Target: a helix-turn-helix domain from Pseudomonadota, with the sequence MDLQAIFTTRFKQARKAKKLTQEQLGIAIGLDEFVASTRINRYEKGIHLPDLQTLARIAEILDVPPAFFFAEDVLAENILIFKMNNNEKKASMKTNPLQNKFSDLK

Starting binder: SESARRQKKIDELYGRLMKLEAAVAKVKAKLDKELADGGKNKKEIKKLRKKRRKLSKADKGTNKKADKLVDKQKAAQ

The predicted pose of the binder on its target:
Amino acid sequence: MDLQAIFTTRFKQARKAKKLTQEQLGIAIGLDEFVASTRINRYEKGIHLPDLQTLARIAEILDVPPAFFFAEDVLAENILIFKMNNNEKKASMKTNPLQNKFSDLK
Amino acid sequence: SESARRQKKIDELYGRLMKLEAAVAKVKAKLDKELADGGKNKKEIKKLRKKRRKLSKADKGTNKKADKLVDKQKAAQ
């Protein structure tokens, strides 16, 4: 398992899906606009890994769970599907009080 | 070896990038201070803005050079 190759692939995939340039992503996570693109480029090329705090902010901006960056192909897809289904389930529970019966609290 | 010399240059360029980013941060701090003091020293503010743009151009140029060598190193493997 090559975690660096997985990370760089998933990083670029998530950035492209949000249609953000490297510069735009760097600015969005709080990097100085004058170095934003080169810093993000180093992360995406696998030269430097972001620290966990920076990675958490990147995941937030790219709207993926942080685990997505380290998941192989099938797992990465399931993580995104699980995230989407969980959001829909939460919205449904708020609007359907019958699903909050006492028997569901076991 | 050619591969070893190339890797040494790659490391040097990334070291230069780190120094350039630190220099941009220092200039930004000075610029922020001038603006917080009311922006009265317009000559210094113009100088700092020009320096920041020059450093950013060097940063991007150095990054492009490093990317080229990294791609060449990967192709040689």

All structures and effects on binding described here are computed, not measured.

## Round 1

What does Y14E+E21K+K28R+D67G do to the binder? Y14 rests on target R42 and I47, while E21 touches target V35 and forms salt bridges with R39 and R42. K28 grazes target D32, and D67 hydrogen-bonds to target N41.

Result: The variant scores far below the starting design, with no reliable pose. Lysine at 21 may repel the arginines, though no replacement is isolated.

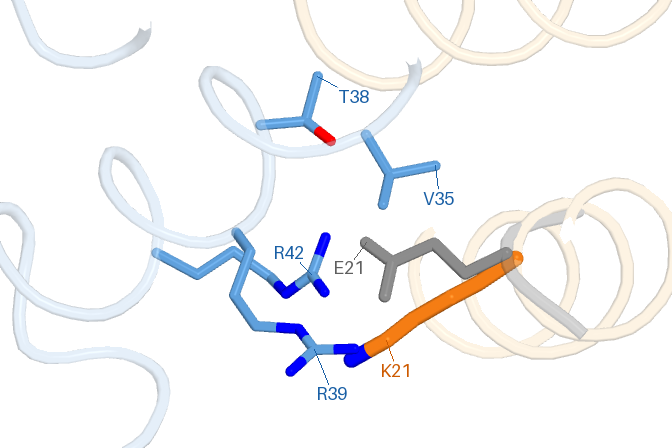
E21K overlaid on the earlier pose near target V35, R39 and R42, with the old side chain gray, the new orange and the target's residues blue. Dashes in these pictures mark polar contacts in a single prediction; only those that persist from model to model count as bonds in the text.

## Round 2

What happens with K74A, at a helix 2 lysine that only brushes target K45?

Result: It scores below the starting design, and its placement is uncertain. So faint a contact does not explain the drop.

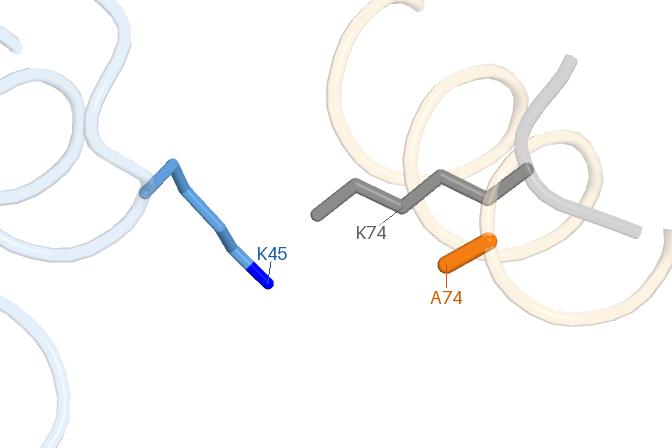
K74A beside target K45.

## Round 3

How does K28Y fare, where the helix 1 lysine just reaches target D32?

Result: It scores far below the starting design and has no dependable pose. Losing a positive charge near D32, or adding a bulky ring, may be responsible.

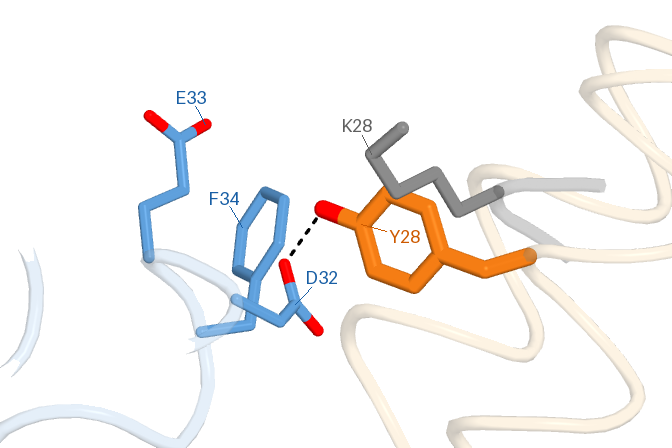
K28Y near target D32, E33 and F34.

## Round 4

What comes of D59L in helix 2, where the aspartate sits against target T38 and hydrogen-bonds to it?

Result: The score is about level, so the starting design stays. L59 lies against target V35, while binder S56 loses its hydrogen bond to the target's F34 backbone. The nonpolar contact may offset the lost polar ones.

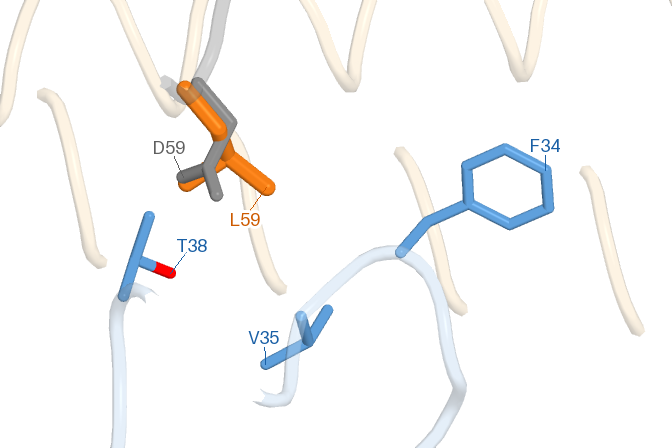
D59L with target F34, V35 and T38.

## Round 5

What about R52E+S56K+K60E+D71E in helix 2? R52 pairs with target D32, and both R52 and S56 touch target F34, whose backbone hydrogen-bonds to S56. K60 skims target S37 and T38, and D71 skims target K45.

Result: No trustworthy pose emerges, and the variant scores far below the starting design. Placing an acid at 52, opposite D32, is one possible cause.

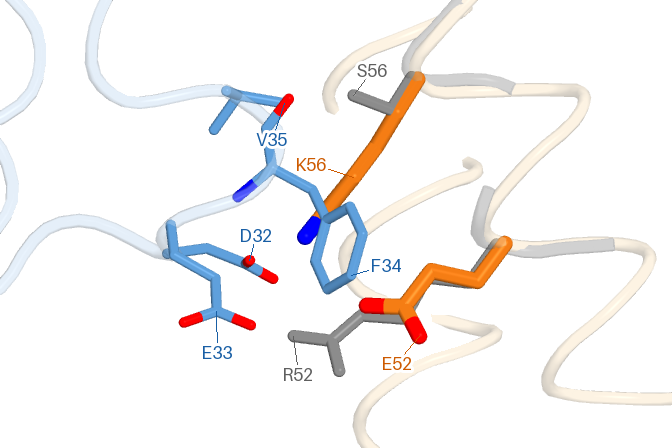
S56K and R52E overlaid on the earlier pose near target D32 and F34.

## Round 6

How does Y14F+L17F+R52V+K60E compare? Y14 contacts target R42 and I47, and R52 meets target D32 and F34. L17 only grazes target R42, as K60 does S37 and T38.

Result: This set scores far below the starting design, without a clear pose. Valine cannot keep the D32 salt bridge, which may contribute.

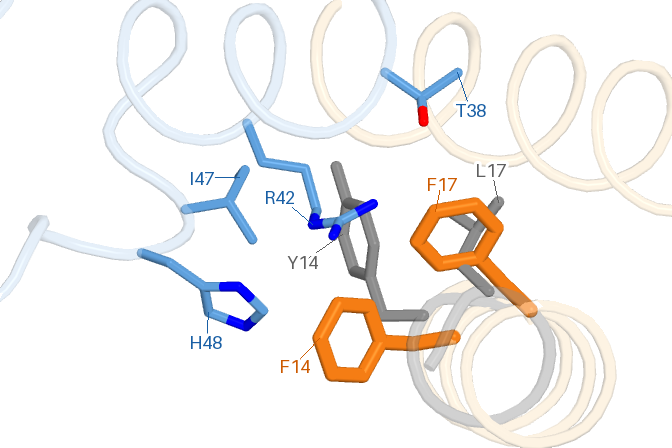
Y14F and L17F overlaid on the earlier pose near target R42, I47 and H48.

## Round 7

What follows from L17T+E21N+V24L+N63L? L17 brushes target R42, E21 pairs with target R39 and R42, and both E21 and V24 touch target V35. N63 rests on target T38 and hydrogen-bonds to N41.

Result: The score falls far below the starting design's, and the pose is unresolved. Losing the charge at 21 and the polar group at 63 could both matter.

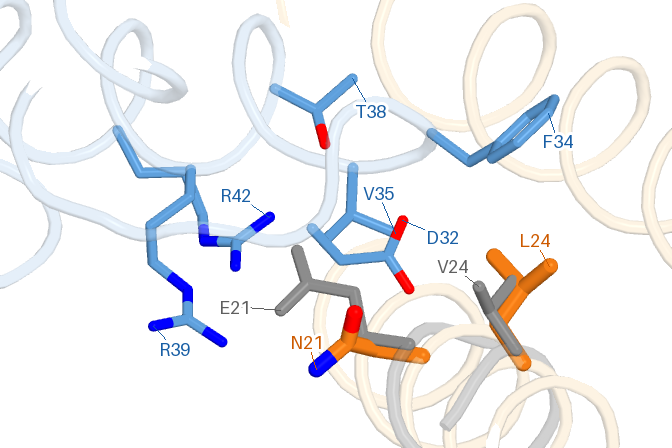
E21N and V24L overlaid on the earlier pose near target V35, R39 and R42.

## Round 8

What does Y14D do, at the helix 1 tyrosine lying against target R42 and I47?

Result: It scores far above the starting design and becomes the running best. D14 forms a salt bridge with R42, touches I47 and H48, and hydrogen-bonds to H48. Binder I10 and V70 also reach I47. A short acid probably complements the arginine while letting the helices settle closer.

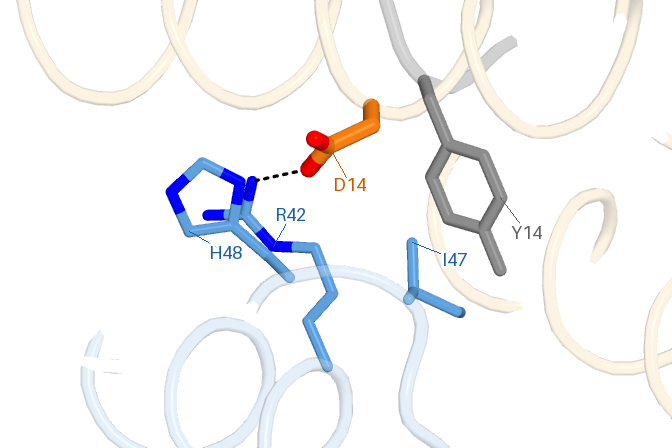
Y14D with target R42, I47 and H48.

## Round 9

Where does I10K+L17A+R53H+D67A lead? I10 rests on target I47, L17 on target R42, and R53 grazes target F34. D67 hydrogen-bonds to target N41 and pairs with K45.

Result: The variant scores far below the running best and cannot be placed reliably. Several interface side chains change together, so the cause is unclear.

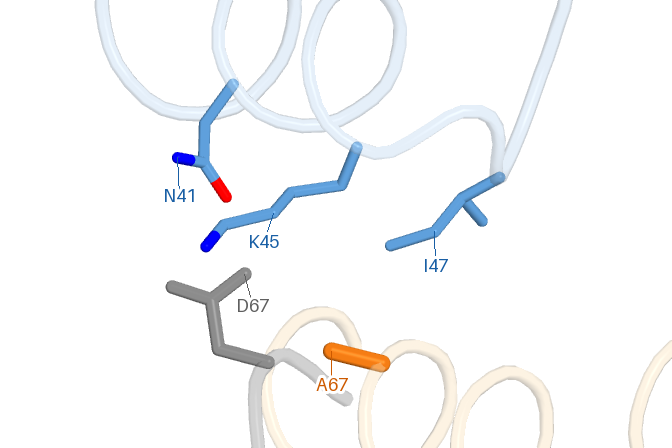
D67A near target N41, K45 and I47.

## Round 10

What is the effect of D14E? The aspartate pairs with target R42, touches I47 and H48, and hydrogen-bonds to H48.

Result: Glutamate scores below the running best. It keeps those interactions, but binder I10 leaves target I47 and binder M18 leaves target H48. Its extra length may hold helix 1 farther out.

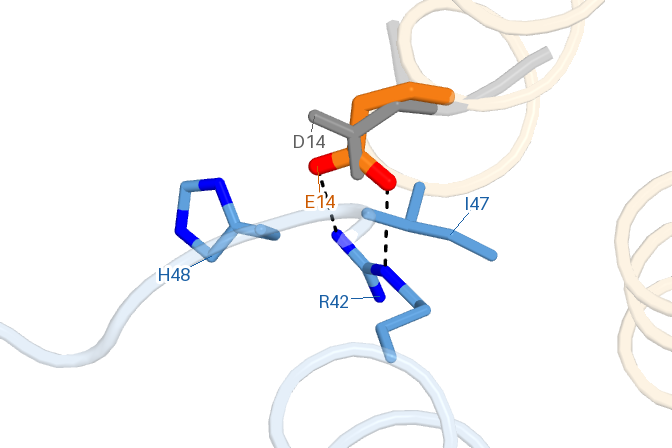
D14E with target R42, I47 and H48.

## Round 11

How does I10G+D14E+V24S+D59N perform? I10 touches target I47, D14 engages target R42, I47 and H48, V24 meets target V35, and D59 hydrogen-bonds to target T38.

Result: It scores far below the running best. G10 makes no lasting contact, and E14 keeps its polar interactions but no longer rests on H48. S24 trades V35 for a hydrogen bond to target D32, which binder K28 now touches, and N59 retains T38. Lost nonpolar contact probably adds to the cost of D14E.

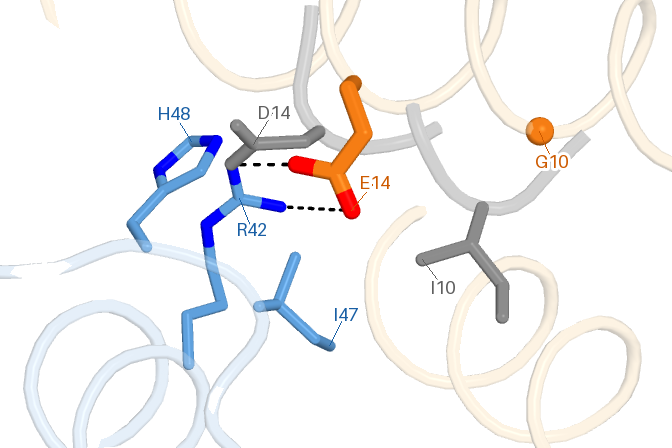
D14E and I10G near target R42, I47 and H48.

## Round 12

What happens with S56T+K60R+D71I+K74D in helix 2? S56 touches target F34 and hydrogen-bonds to its backbone, while K60 skims target F34, S37 and T38. D71 pairs with target K45, and K74 has no stable partner.

Result: The combination scores far below the running best. T56 only grazes F34, as R60 does T38, while I71 and D74 hold no contact. Binder R52 also loses its salt bridge to target D32. Both ends of this contact surface seem to loosen.

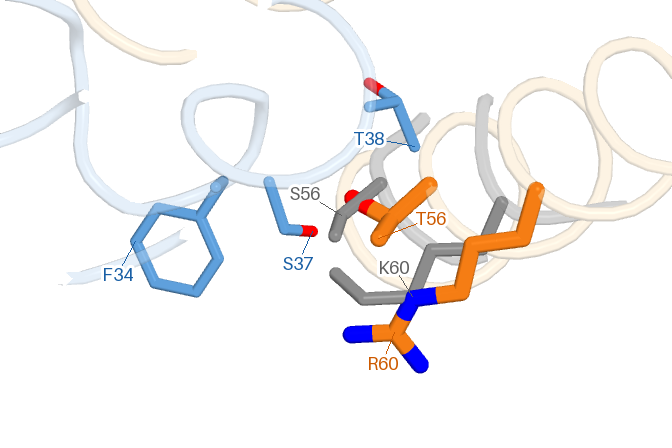
K60R and S56T near target F34, S37 and T38.

## Round 13

What does E21A change? The glutamate lies against target V35 and R39 and forms salt bridges with R39 and R42.

Result: Alanine scores below the running best, keeping only a contact with R39. This suggests that the acid's reach and charge matter, consistent with the variants carrying lysine or asparagine here.

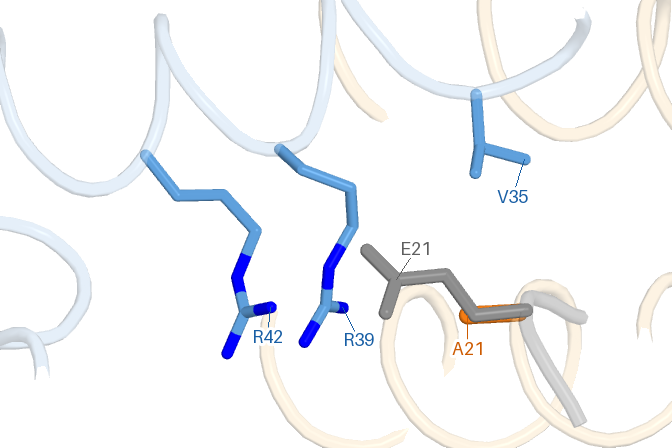
E21A with target V35, R39 and R42.

## Round 14

How does M18D fare, at a helix 1 methionine resting on target H48?

Result: It scores above the running best and takes its place, joining D14. D18 gives up H48 for a salt bridge with target R42. Binder D14 gains a backbone hydrogen bond with R42, and binder D67 now rests on target K45. Another acid probably suits this arginine-rich patch.

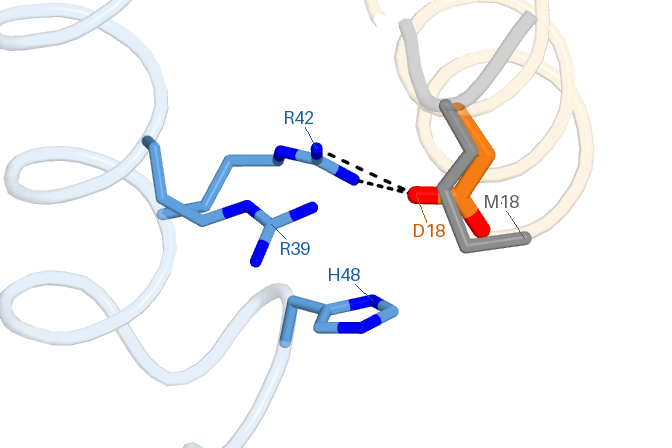
M18D with target R39, R42 and H48.

## Round 15

What about V24R, where the helix 1 valine sits against target V35?

Result: Arginine scores far below the running best and leaves the pose in doubt. A long, charged side chain likely fits poorly at this small nonpolar contact.

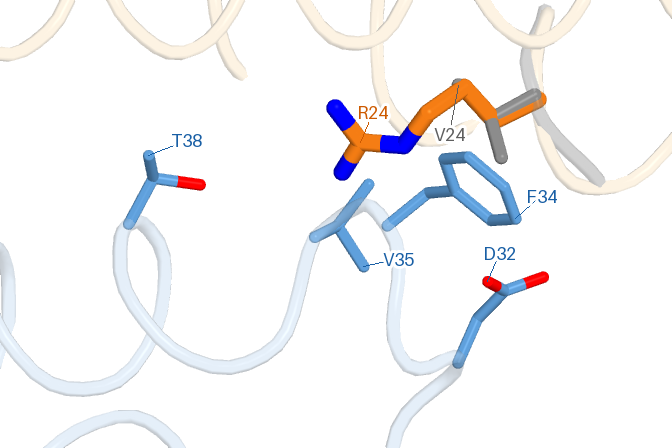
V24R overlaid on the earlier pose near target D32, F34 and V35.

## Round 16

What comes of D67V in helix 2? The aspartate hydrogen-bonds to target N41, and both touches and pairs with target K45.

Result: The score hardly moves, and the running best is kept. V67 retains only the contact with K45, perhaps using the lysine's hydrocarbon stem to make up for the lost polar interactions.

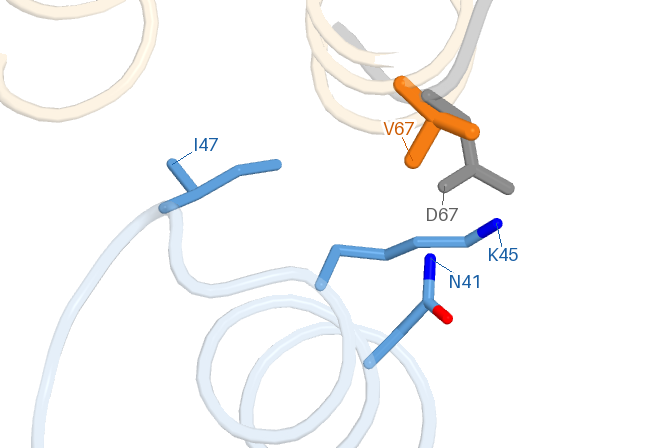
D67V with target N41, K45 and I47.

## Round 17

What does V27A+D59L+K60R+D67V do? V27 has no stable partner, D59 and K60 touch target T38, and D59 also hydrogen-bonds to it. D67 engages target N41 and K45.

Result: The set scores above the running best and replaces it. L59 rests on target V35 and V67 on K45, while R60 skims T38 and A27 stays out of contact. Binder I10 leaves target I47, and binder S56 loses its hydrogen bond to target F34. D59L and D67V each made little difference alone, so no single replacement can be credited, and the contacts do not clearly explain the gain.

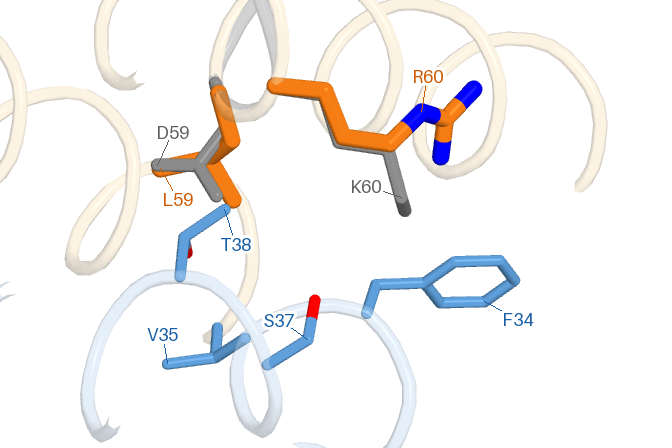
D59L and K60R near target F34, V35 and T38.

## What the target wants

The best design overall carries Y14D+M18D+V27A+D59L+K60R+D67V. It scores far above the starting design, with a confidently predicted interface.

Final binder: SESARRQKKIDELDGRLDKLEAAVAKAKAKLDKELADGGKNKKEIKKLRKKRRKLSKALRGTNKKAVKLVDKQKAAQ

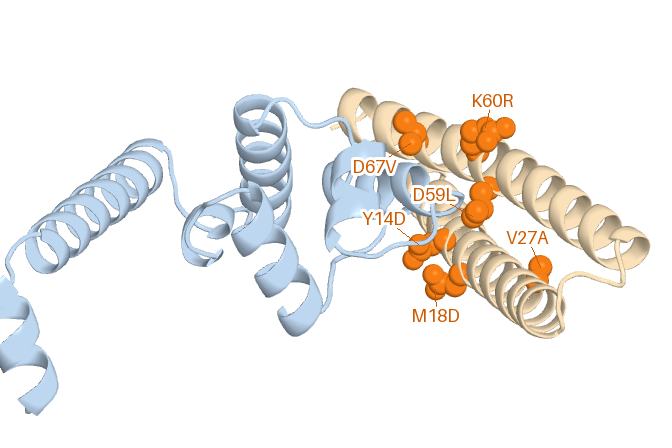
The final complex, with the target pale blue, the binder pale orange and side chains that differ from the start as orange spheres.

The predictions favor acids on binder helix 1 facing the target's arginines: D14 and D18 toward R42, and E21 toward both R39 and R42. At 14, aspartate is preferred to glutamate or tyrosine and also engages target H48. Binder L17 rests on R42, and the compact, nonpolar V24 on target V35.

On helix 2, the favored design pairs R52 with target D32 and D71 with target K45. Binder S56 meets target F34, N63 hydrogen-bonds to target N41, and V70 covers target I47, although none of these positions is tested alone. Binder positions 59 and 67 accept either aspartate or a nonpolar side chain, leucine and valine respectively.

The predictions argue against lengthening the acid at 14, removing the acid at 21, or placing arginine at 24. They also disfavor K28Y and K74A, so even binder residues at the fringe of the interface need care.